Designing an antibody Fv against a bacterial mRNA interferase

Let's begin with an aspartate. It sat in a loop of our target, a bacterial mRNA interferase, and all three heavy-chain CDRs of the starting antibody made hydrogen bonds to it. Every structure and binding outcome here came from computer prediction, and none from an assay.

Here is the target: MELNRGDIVIVNLYPKKGDEVGKIRPAVIISGNDENSILDTVILLPFSTDLLDDMFPYRLRIEKRDNLKENSDILINQIRTLSKTRIKEKIAKLSNEEYDLVIQALCKNFQ

And here is the starting Fv: VH: QVQLVQSGAEVKKPGSSVKVSCKASGYISDYVSYSWVRQAPGQGLEWIGGINVVTLRRNYNAKFQGRVTITVDKSTTTAYMELSSLRSEDTAVYFCARANQEGLILGMDVWGQGTTVTVSS VL: DIQMTQSPSSLSASVGDRVTITCKASQSIRNLLAWYQQKPGKAPKFLIYAASNLASGVPDRFSGSGSGTDFTLTISSLQPEDFATYFCQQLPRTPYTFGQGTKLEIK

The predicted pose of the binder on its target:
């Protein structure tokens, strides 16, 4: 399975630890395509359907699209590095504008 | 200190529109949102809607859906609320308020002075 | 929409009294509750965020507590300047509903 930055995928996040999100849920790949093609892992952010309005830059609202069936929030602060074997399928993709907002939020939150 | 200064009082006829401005001055983070809240005479506070300055995503109270437009002009640091198809029950003081998203302070930490809108025949 | 119910609707108290105002949400809002003070003819003033954190410049006689659906605002020793109407508000689930307000009158 070819994995590209901005791809929205179904991912297995078990086991859950503490207040981390777990379970099988959508996530967006944020690692670069060189890394995605060569390394055994990807970097991603999970989604939640427990929506909280106006939470940017801690969350970014993504409307349902393609095989993402529910409006969701990207959890900017829940960054994960996972084995590619945890990725079940690709279901949608961010626009370039949405991807840029995710990166902007990540960078802002480490400042 | 951030300050929010709103446009002056308005007297309007039913069926017309009003556009209220809210100019921010002082230090202004890019990571803010603006909300509009109204208060009819002798009544409580009612949230109308808001806009995030970075994403430009708007959220409206369904009660006002289709009648309200909220915008922001970043170059002048001014938020606007336009309410159309005015009715007598829209007579109220209209406040703008800011939420600073940095630091997860979830609340409206700075308020404008309010704009009185009177809708009468 | 999440309904916010305050009690009492009004109360009278003397300077130095301990005052408690309650706010109840129709469904869990975790700790995502703010409190505001409003004096006649003025804009609301931000008092408390996330149920229990004092906003900048708020005297420490004000405190907030609660989580889930039940919240309280407490003024430990009432001062003459505390005459006002107090509102709770839930965030961040739109519409950002307010309680109906509690009018605090100083005897």
């Amino acid at each position: 399975m070819e994995l590209n930055r901005g791809d929205i995928v179904i991912v297995n996040l078990y086991p859950k630890k503490g207040d981390e999100v777990g379970k099988i849920r959508p996530a967006v790949i944020i690692s670069g395509n060189d890394e995605n093609s060569i390394l055994d892992t990807v970097i991603l952010l999970p989604f939640s359907t427990d929506l909280l309005d106006d939470m940017f830059p801690y969350r970014l609202r993504i409307e349902k699209r393609d095989n993402l069936k529910e409006n969701s929030d990207i959890l900017i602060n829940q960054i994960r590095t996972l084995s590619k074997t945890r990725i079940k399928e690709k279901i949608a993709k961010l626009s370039n504008e949405e991807y840029d907002l995710v990166i902007q939020a990540l960078c802002k939150n480490f400042q | 200190q951030v300050q929010l200064v709103q446009s002056g009082a308005e007297v309007k006829k039913p069926g017309s529109s009003v556009k209220v401005s809210c100019k921010a001055s002082g230090y202004i983070s890019d990571y803010v949102s603006y909300s509009w809240v109204r208060q009819a005479p002798g009544q409580g506070l009612e949230w109308i809607g808001g806009i995030n300055v970075v994403t430009l995503r708007r959220n409206y109270n369904a009660k006002f859906q289709g009648r309200v437009t909220i915008t922001v002009d970043k170059s002048t640091t001014t938020a606007y609320m336009e309410l159309s198809s005015l009715r007598s029950e829209d007579t109220a003081v209209y406040f703008c308020a800011r939420a600073n998203q940095e630091g997860l302070i979830l609340g409206m930490d700075v308020w404008g002075q309010g704009t009185t809108v009177t809708v009468s025949s | 929409d999440i309904q916010m119910t305050q009690s009492p609707s009004s109360l009278s108290a003397s300077v130095g009294d301990r005052v408690t105002i309650t706010c109840k949400a129709s469904q869990s809002i975790r700790n995502l509750l703010a409190w505001y003070q409003q004096k006649p003819g003025k804009a609301p003033k931000f008092l408390i965020y996330a149920a229990s954190n004092l906003a900048s410049g708020v005297p420490d006689r004000f405190s907030g507590s609660g989580s889930g659906t039940d919240f309280t605002l407490t003024i430990s020793s009432l001062q003459p300047e505390d005459f006002a109407t107090y509102f709770c508000q839930q965030l961040p689930r739109t519409p950002y509903t307010f309680g109906q307000g509690t009018k605090l009158e100083i005897k």

I'll prefix heavy-chain residues with H: and light-chain residues with L:, leaving the target's bare. Numbering is sequential along each chain and follows no antibody scheme. Our aspartate was Asp54, and its loop mixed other acids, Asp50 and Asp53, with the greasy side chains of Leu52, Met55, Phe56 and Tyr58. Each mutant was made from, and compared with, the best design so far, which I'll call the working design.

1. The swaps H:Tyr31Leu and H:Thr55Ser together scored far below the starting design. In CDR-H1, the tyrosine had lain against Phe56, Pro57 and Lys108 and hydrogen-bonded to Gln104, while the CDR-H2 threonine also met Phe56. The mutant could not be placed reliably on the target. Shrinking two neighbours of Phe56 may have uncovered its ring, but we can't divide the blame.

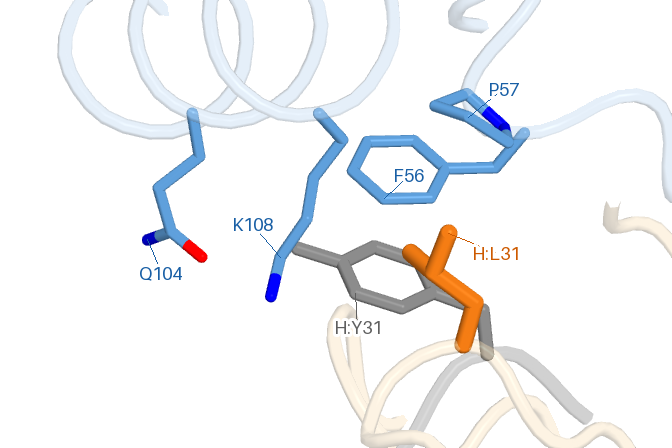
H:Tyr31Leu, with the old side chain gray, the new one orange, and target residues Phe56, Pro57, Gln104 and Lys108 blue. Here and below, any dashes link polar atoms that lie close in one sampled model; a bond that most other predictions lack is treated as absent in the text.

2. H:Leu104Phe, in CDR-H3, was predicted to be harmless but no help, and was not kept. The ring rested against Tyr58 as the leucine had, and elsewhere L:Leu32 picked up Leu52. Apparently either hydrophobic side chain could serve Tyr58.

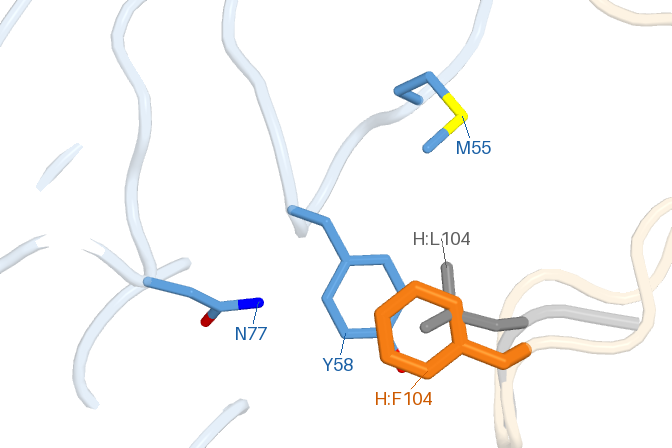
H:Leu104Phe with the target's Met55, Tyr58 and Asn77.

3. With H:Arg57Leu, binding was predicted to weaken, so the arginine stayed. From CDR-H2 it had lain along Arg61 and formed a salt bridge with Glu63. Leucine only grazed Arg61 and had no charge to offer Glu63, which suggests that the position needed reach, a positive tip, or both.

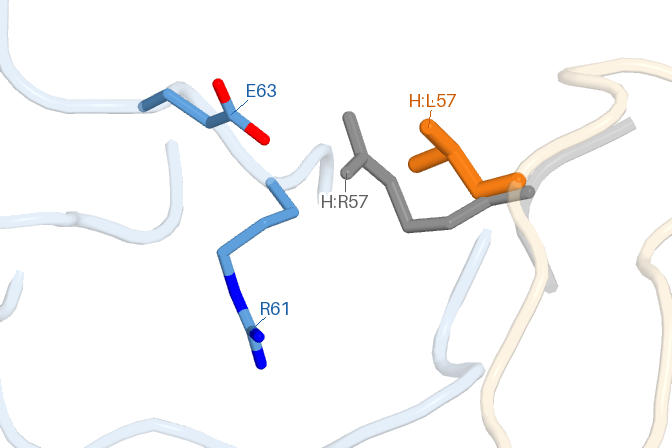
H:Arg57Leu with the target's Arg61 and Glu63.

4. L:Pro92Ile, in CDR-L3, scored far below the working design. Proline had nestled against Leu52 and Met55, its backbone hydrogen-bonded to that of Asp53. The mutant gave no trustworthy complex to inspect. Proline restricts its own backbone, so my guess is that it held the loop in a shape that fitted the target.

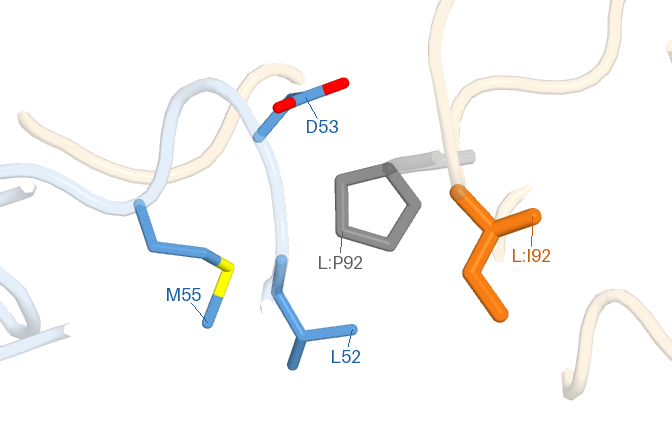
L:Pro92Ile with the target's Leu52, Asp53 and Met55.

5. Together, H:Asp30Glu and H:Gln101His were predicted to strengthen binding, and this mutant became the working design. In CDR-H3, glutamine had hydrogen-bonded to both the side chain and the backbone of Asp54. Histidine kept the side-chain bond and used its own backbone to bond with Tyr58. In CDR-H1, glutamate just brushed Gln104, where aspartate had made no lasting contact. The histidine looks the likelier contributor, but neither swap was tried alone.

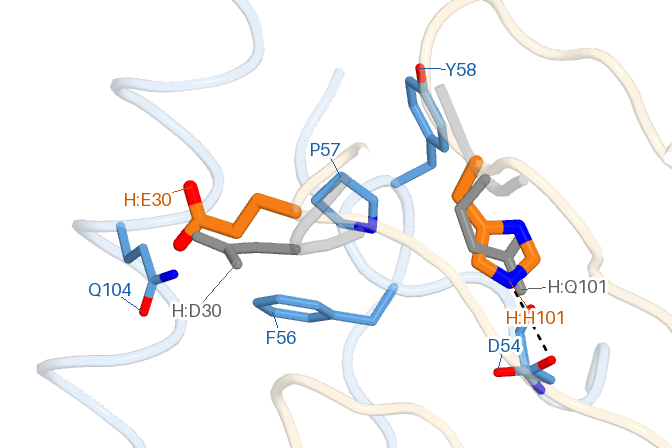
H:Gln101His and H:Asp30Glu with the target's Asp54, Phe56, Pro57, Tyr58 and Gln104.

6. Pairing L:Pro92Phe with L:Arg93Glu was predicted to be very harmful. Phenylalanine still met Leu52, but lost proline's contact with Met55 and its backbone bond to Asp53. Glutamate gave up arginine's salt bridge to Asp50 and hardly reached Asp53. An acid facing this acidic loop was probably unwelcome, although losing the proline might have been enough by itself.

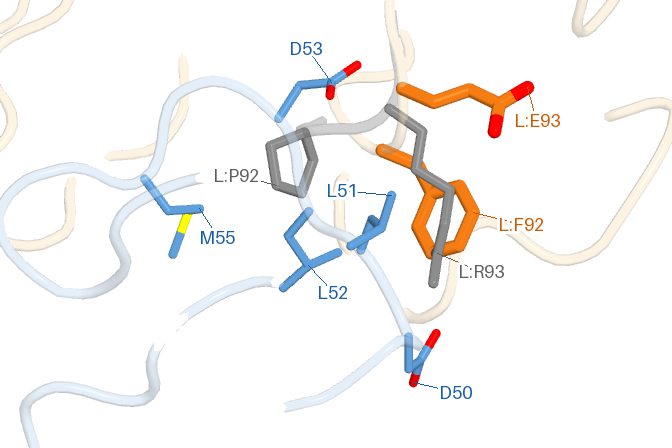
L:Pro92Phe and L:Arg93Glu with the target's Asp50, Leu51, Leu52, Asp53 and Met55.

7. The CDR-H2 mutant H:Val54Phe scored below the working design. Valine had touched Phe56, and the larger ring reached Leu101 and Gln104 as well. However, H:Tyr31 lost its hydrogen bond to Gln104, and H:Arg57 traded its packing against Arg61 for a bond to that residue's backbone. The extra bulk seems to have unsettled well-placed neighbours.

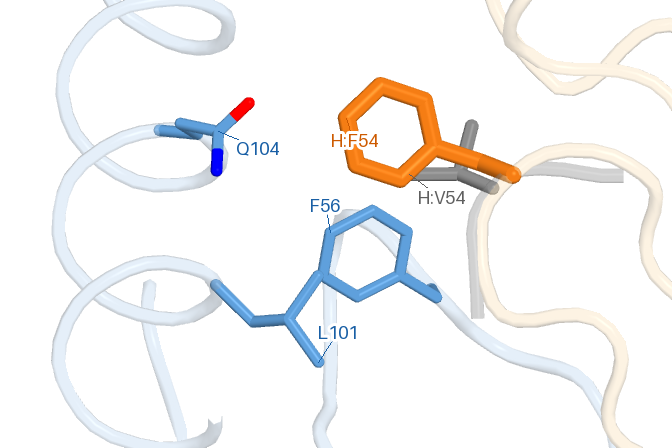
H:Val54Phe with the target's Phe56, Leu101 and Gln104.

8. Next came H:Asn59Lys with L:Tyr96Leu, a combination predicted to weaken binding. In CDR-H2, asparagine had skimmed Asp53, whereas lysine brought a positive charge close to Arg61. In CDR-L3, leucine lost tyrosine's faint contact with Asp53 and Asp54. The salt bridge from H:Arg57 to Glu63 went too, as did the contact of L:Pro92 with Met55. Charge repulsion or the missing ring could each have contributed.

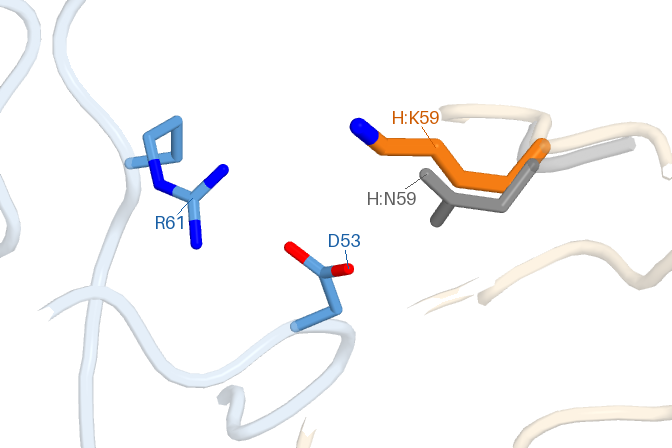
H:Asn59Lys with the target's Asp53 and Arg61.

9. H:Ser33Arg, in CDR-H1, scored far below the working design. Serine had simply hydrogen-bonded to Asp54, while arginine lay against it, made a salt bridge and bonded to its backbone. That sounds attractive, and new packing even appeared elsewhere. But H:Asn52 and H:His101 both lost their bonds to Asp54, so the long side chain probably disrupted a network that serine had fitted into.

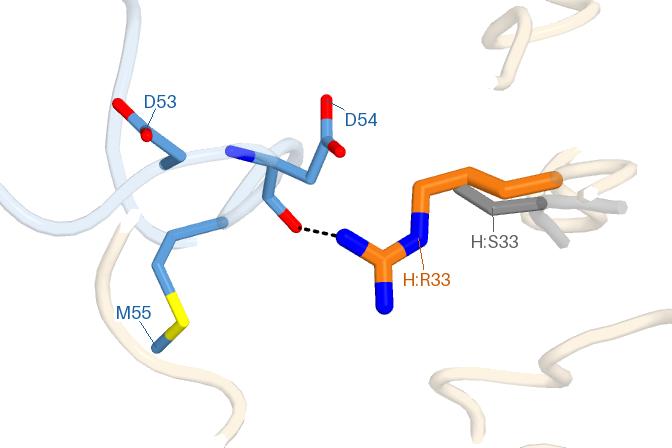
H:Ser33Arg with the target's Asp53, Asp54 and Met55.

10. L:Tyr96Phe was predicted to be helpful, and was carried forward. The tyrosine had bonded to the backbone of Asp53 at the start, but in the working design it only brushed Asp53 and Asp54. Phenylalanine settled against both. Removing a hydroxyl that no longer bonded to the target may have let the ring sit closer, making contacts that leucine had lacked in mutant 8.

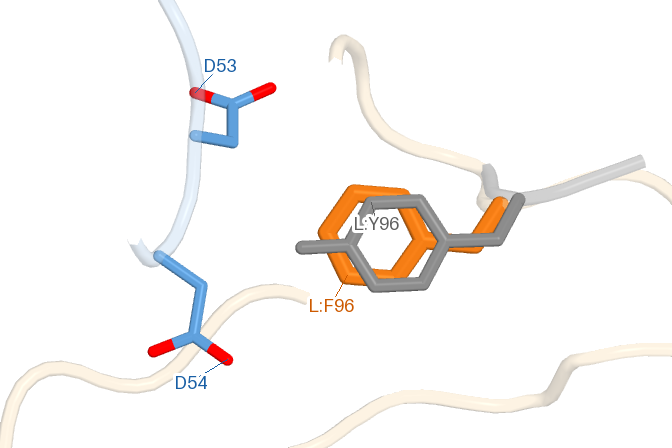
L:Tyr96Phe with the target's Asp53 and Asp54.

11. H:Ala99Arg, in CDR-H3, scored above the working design and replaced it. Alanine had made no consistent contact. Arginine lay against Asp54, formed a salt bridge with it, and bonded to the backbones of Asp53 and Asp54. Nearby, H:His101 gained a bond to the Phe56 backbone and H:Gly103 one to Tyr58, though H:Glu102 stopped packing against Lys108. Compare this with mutant 9: here arginine reached Asp54 without displacing its other partners, which plausibly made the difference.

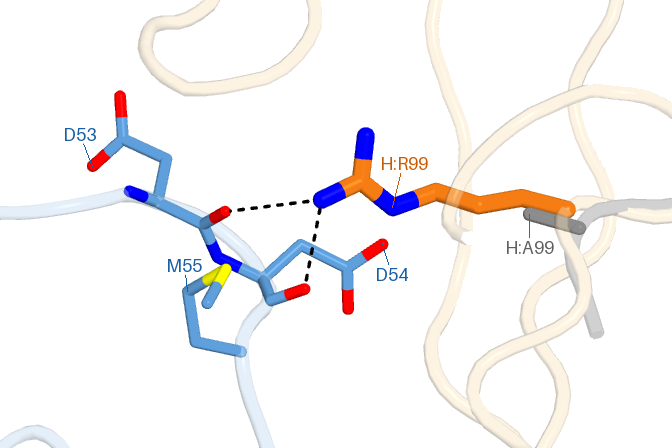
H:Ala99Arg with the target's Asp53, Asp54 and Met55.

12. L:Leu91Ile left predicted binding about where it was, and the leucine stayed. Both isomers only grazed Asp53 from CDR-L3, so moving the branch point presumably changed little that the target could feel.

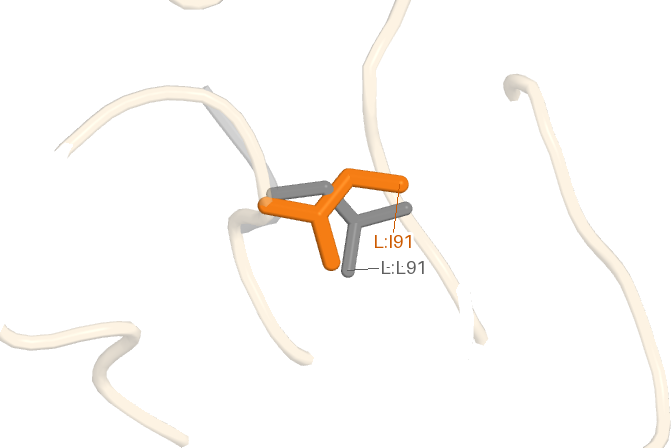
A close-up of L:Leu91Ile, with no target residue near enough to draw.

13. The double mutant H:Leu104Phe and L:Arg30Tyr scored about level with the working design and was set aside. Phenylalanine kept leucine's contacts with Tyr58 and added Met55, while H:Gly103 lost its bond to Tyr58. In CDR-L1, tyrosine replaced the salt bridge to Asp50 with a hydrogen bond and let go of Leu52, but also removed a positive charge from beside Arg59. Gains and losses may have cancelled.

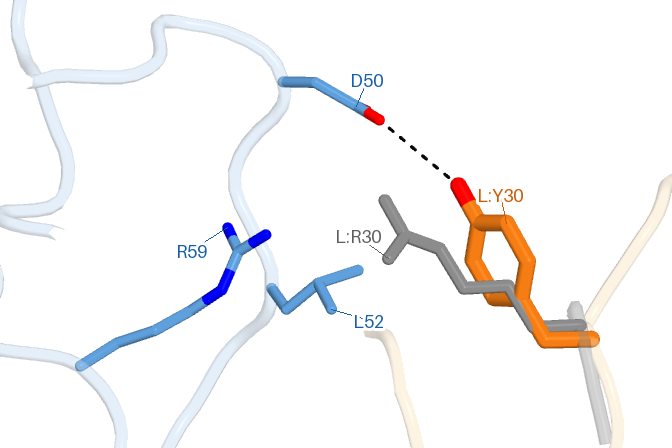
L:Arg30Tyr with the target's Asp50, Leu52 and Arg59.

14. For L:Arg30Lys, the prediction was essentially unchanged, so arginine remained. Lysine preserved both the salt bridge to Asp50 and the like charge near Arg59, losing only the contact with Leu52. That contact seems to have mattered little.

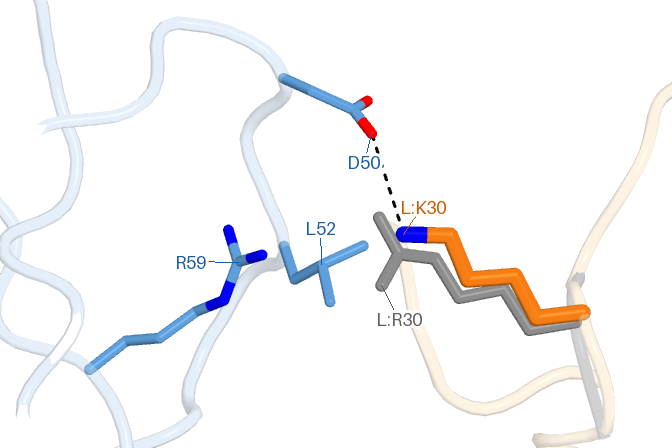
L:Arg30Lys with the target's Asp50, Leu52 and Arg59.

15. H:Leu106Trp, in CDR-H3, was predicted to be neither helpful nor harmful, and was not adopted. Leucine had touched Met55, and tryptophan covered Tyr58 too, while H:His101 gained contact with Pro57. Meanwhile H:Gly103 and H:Leu104 lost their backbone bonds to Tyr58. Added packing was apparently paid for in hydrogen bonds.

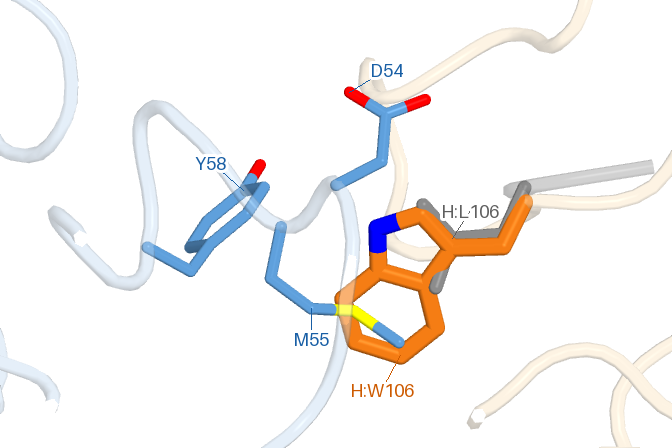
H:Leu106Trp with the target's Asp54, Met55 and Tyr58.

16. L:Arg93Lys scored roughly on a par with the working design, which stood. Arginine had made a salt bridge to Asp50 and a bond to the Leu51 backbone, whereas lysine merely skimmed those residues and Asp53. You might have expected a penalty, and the contacts don't explain its absence.

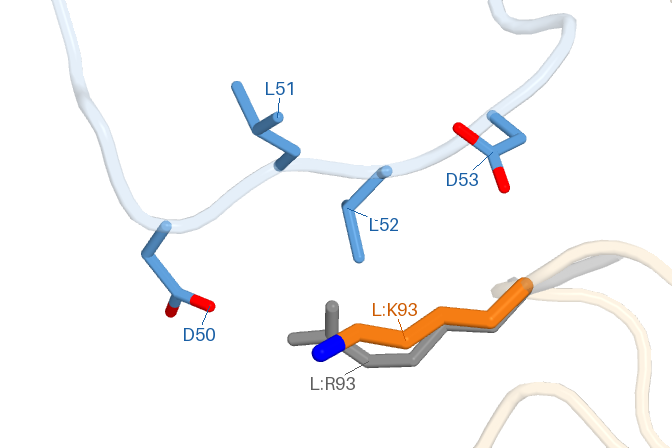
L:Arg93Lys with the target's Asp50, Leu51, Leu52 and Asp53.

The best design overall was therefore mutant 11, carrying H:Asp30Glu, H:Ala99Arg, H:Gln101His and L:Tyr96Phe. It scored far above the starting design, and its interface was predicted with confidence.

Here is its sequence: VH: QVQLVQSGAEVKKPGSSVKVSCKASGYISEYVSYSWVRQAPGQGLEWIGGINVVTLRRNYNAKFQGRVTITVDKSTTTAYMELSSLRSEDTAVYFCARRNHEGLILGMDVWGQGTTVTVSS VL: DIQMTQSPSSLSASVGDRVTITCKASQSIRNLLAWYQQKPGKAPKFLIYAASNLASGVPDRFSGSGSGTDFTLTISSLQPEDFATYFCQQLPRTPFTFGQGTKLEIK

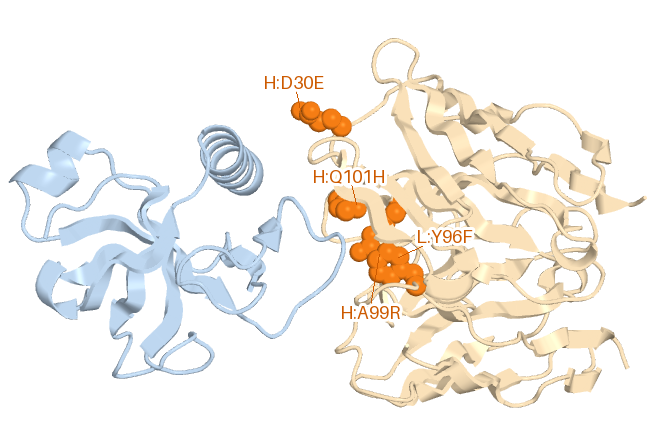
The whole final complex, with the target pale blue, the binder pale orange, and side chains that differ from the start as orange spheres.

So what does this target want from a binder? The predictions favored surrounding Asp54 with partners that left room for one another: a small serine at H:33, asparagine at H:52, arginine at H:99, and histidine at H:101, which arrived together with glutamate at H:30. They also favored a plain aromatic ring at L:96, against Asp53 and Asp54.

Around that centre, they favored keeping proline at L:92 and a long, positive side chain at H:57 for Glu63. Phe56 was best covered by a compact valine at H:54, along with H:Tyr31 and H:Thr55, which were tested only as a pair. There was more freedom at H:104 and H:106, where larger hydrophobic side chains were tolerated beside Tyr58 and Met55, and at L:30 and L:93, where lysine could stand in for arginine near Asp50.

The predictions argued against bulk at H:33 or H:54 and, less certainly because the swaps were paired, against an acid at L:93 or a positive charge at H:59. Above all, they favored new contacts that left the existing hydrogen bonds around Asp54's side chain in place.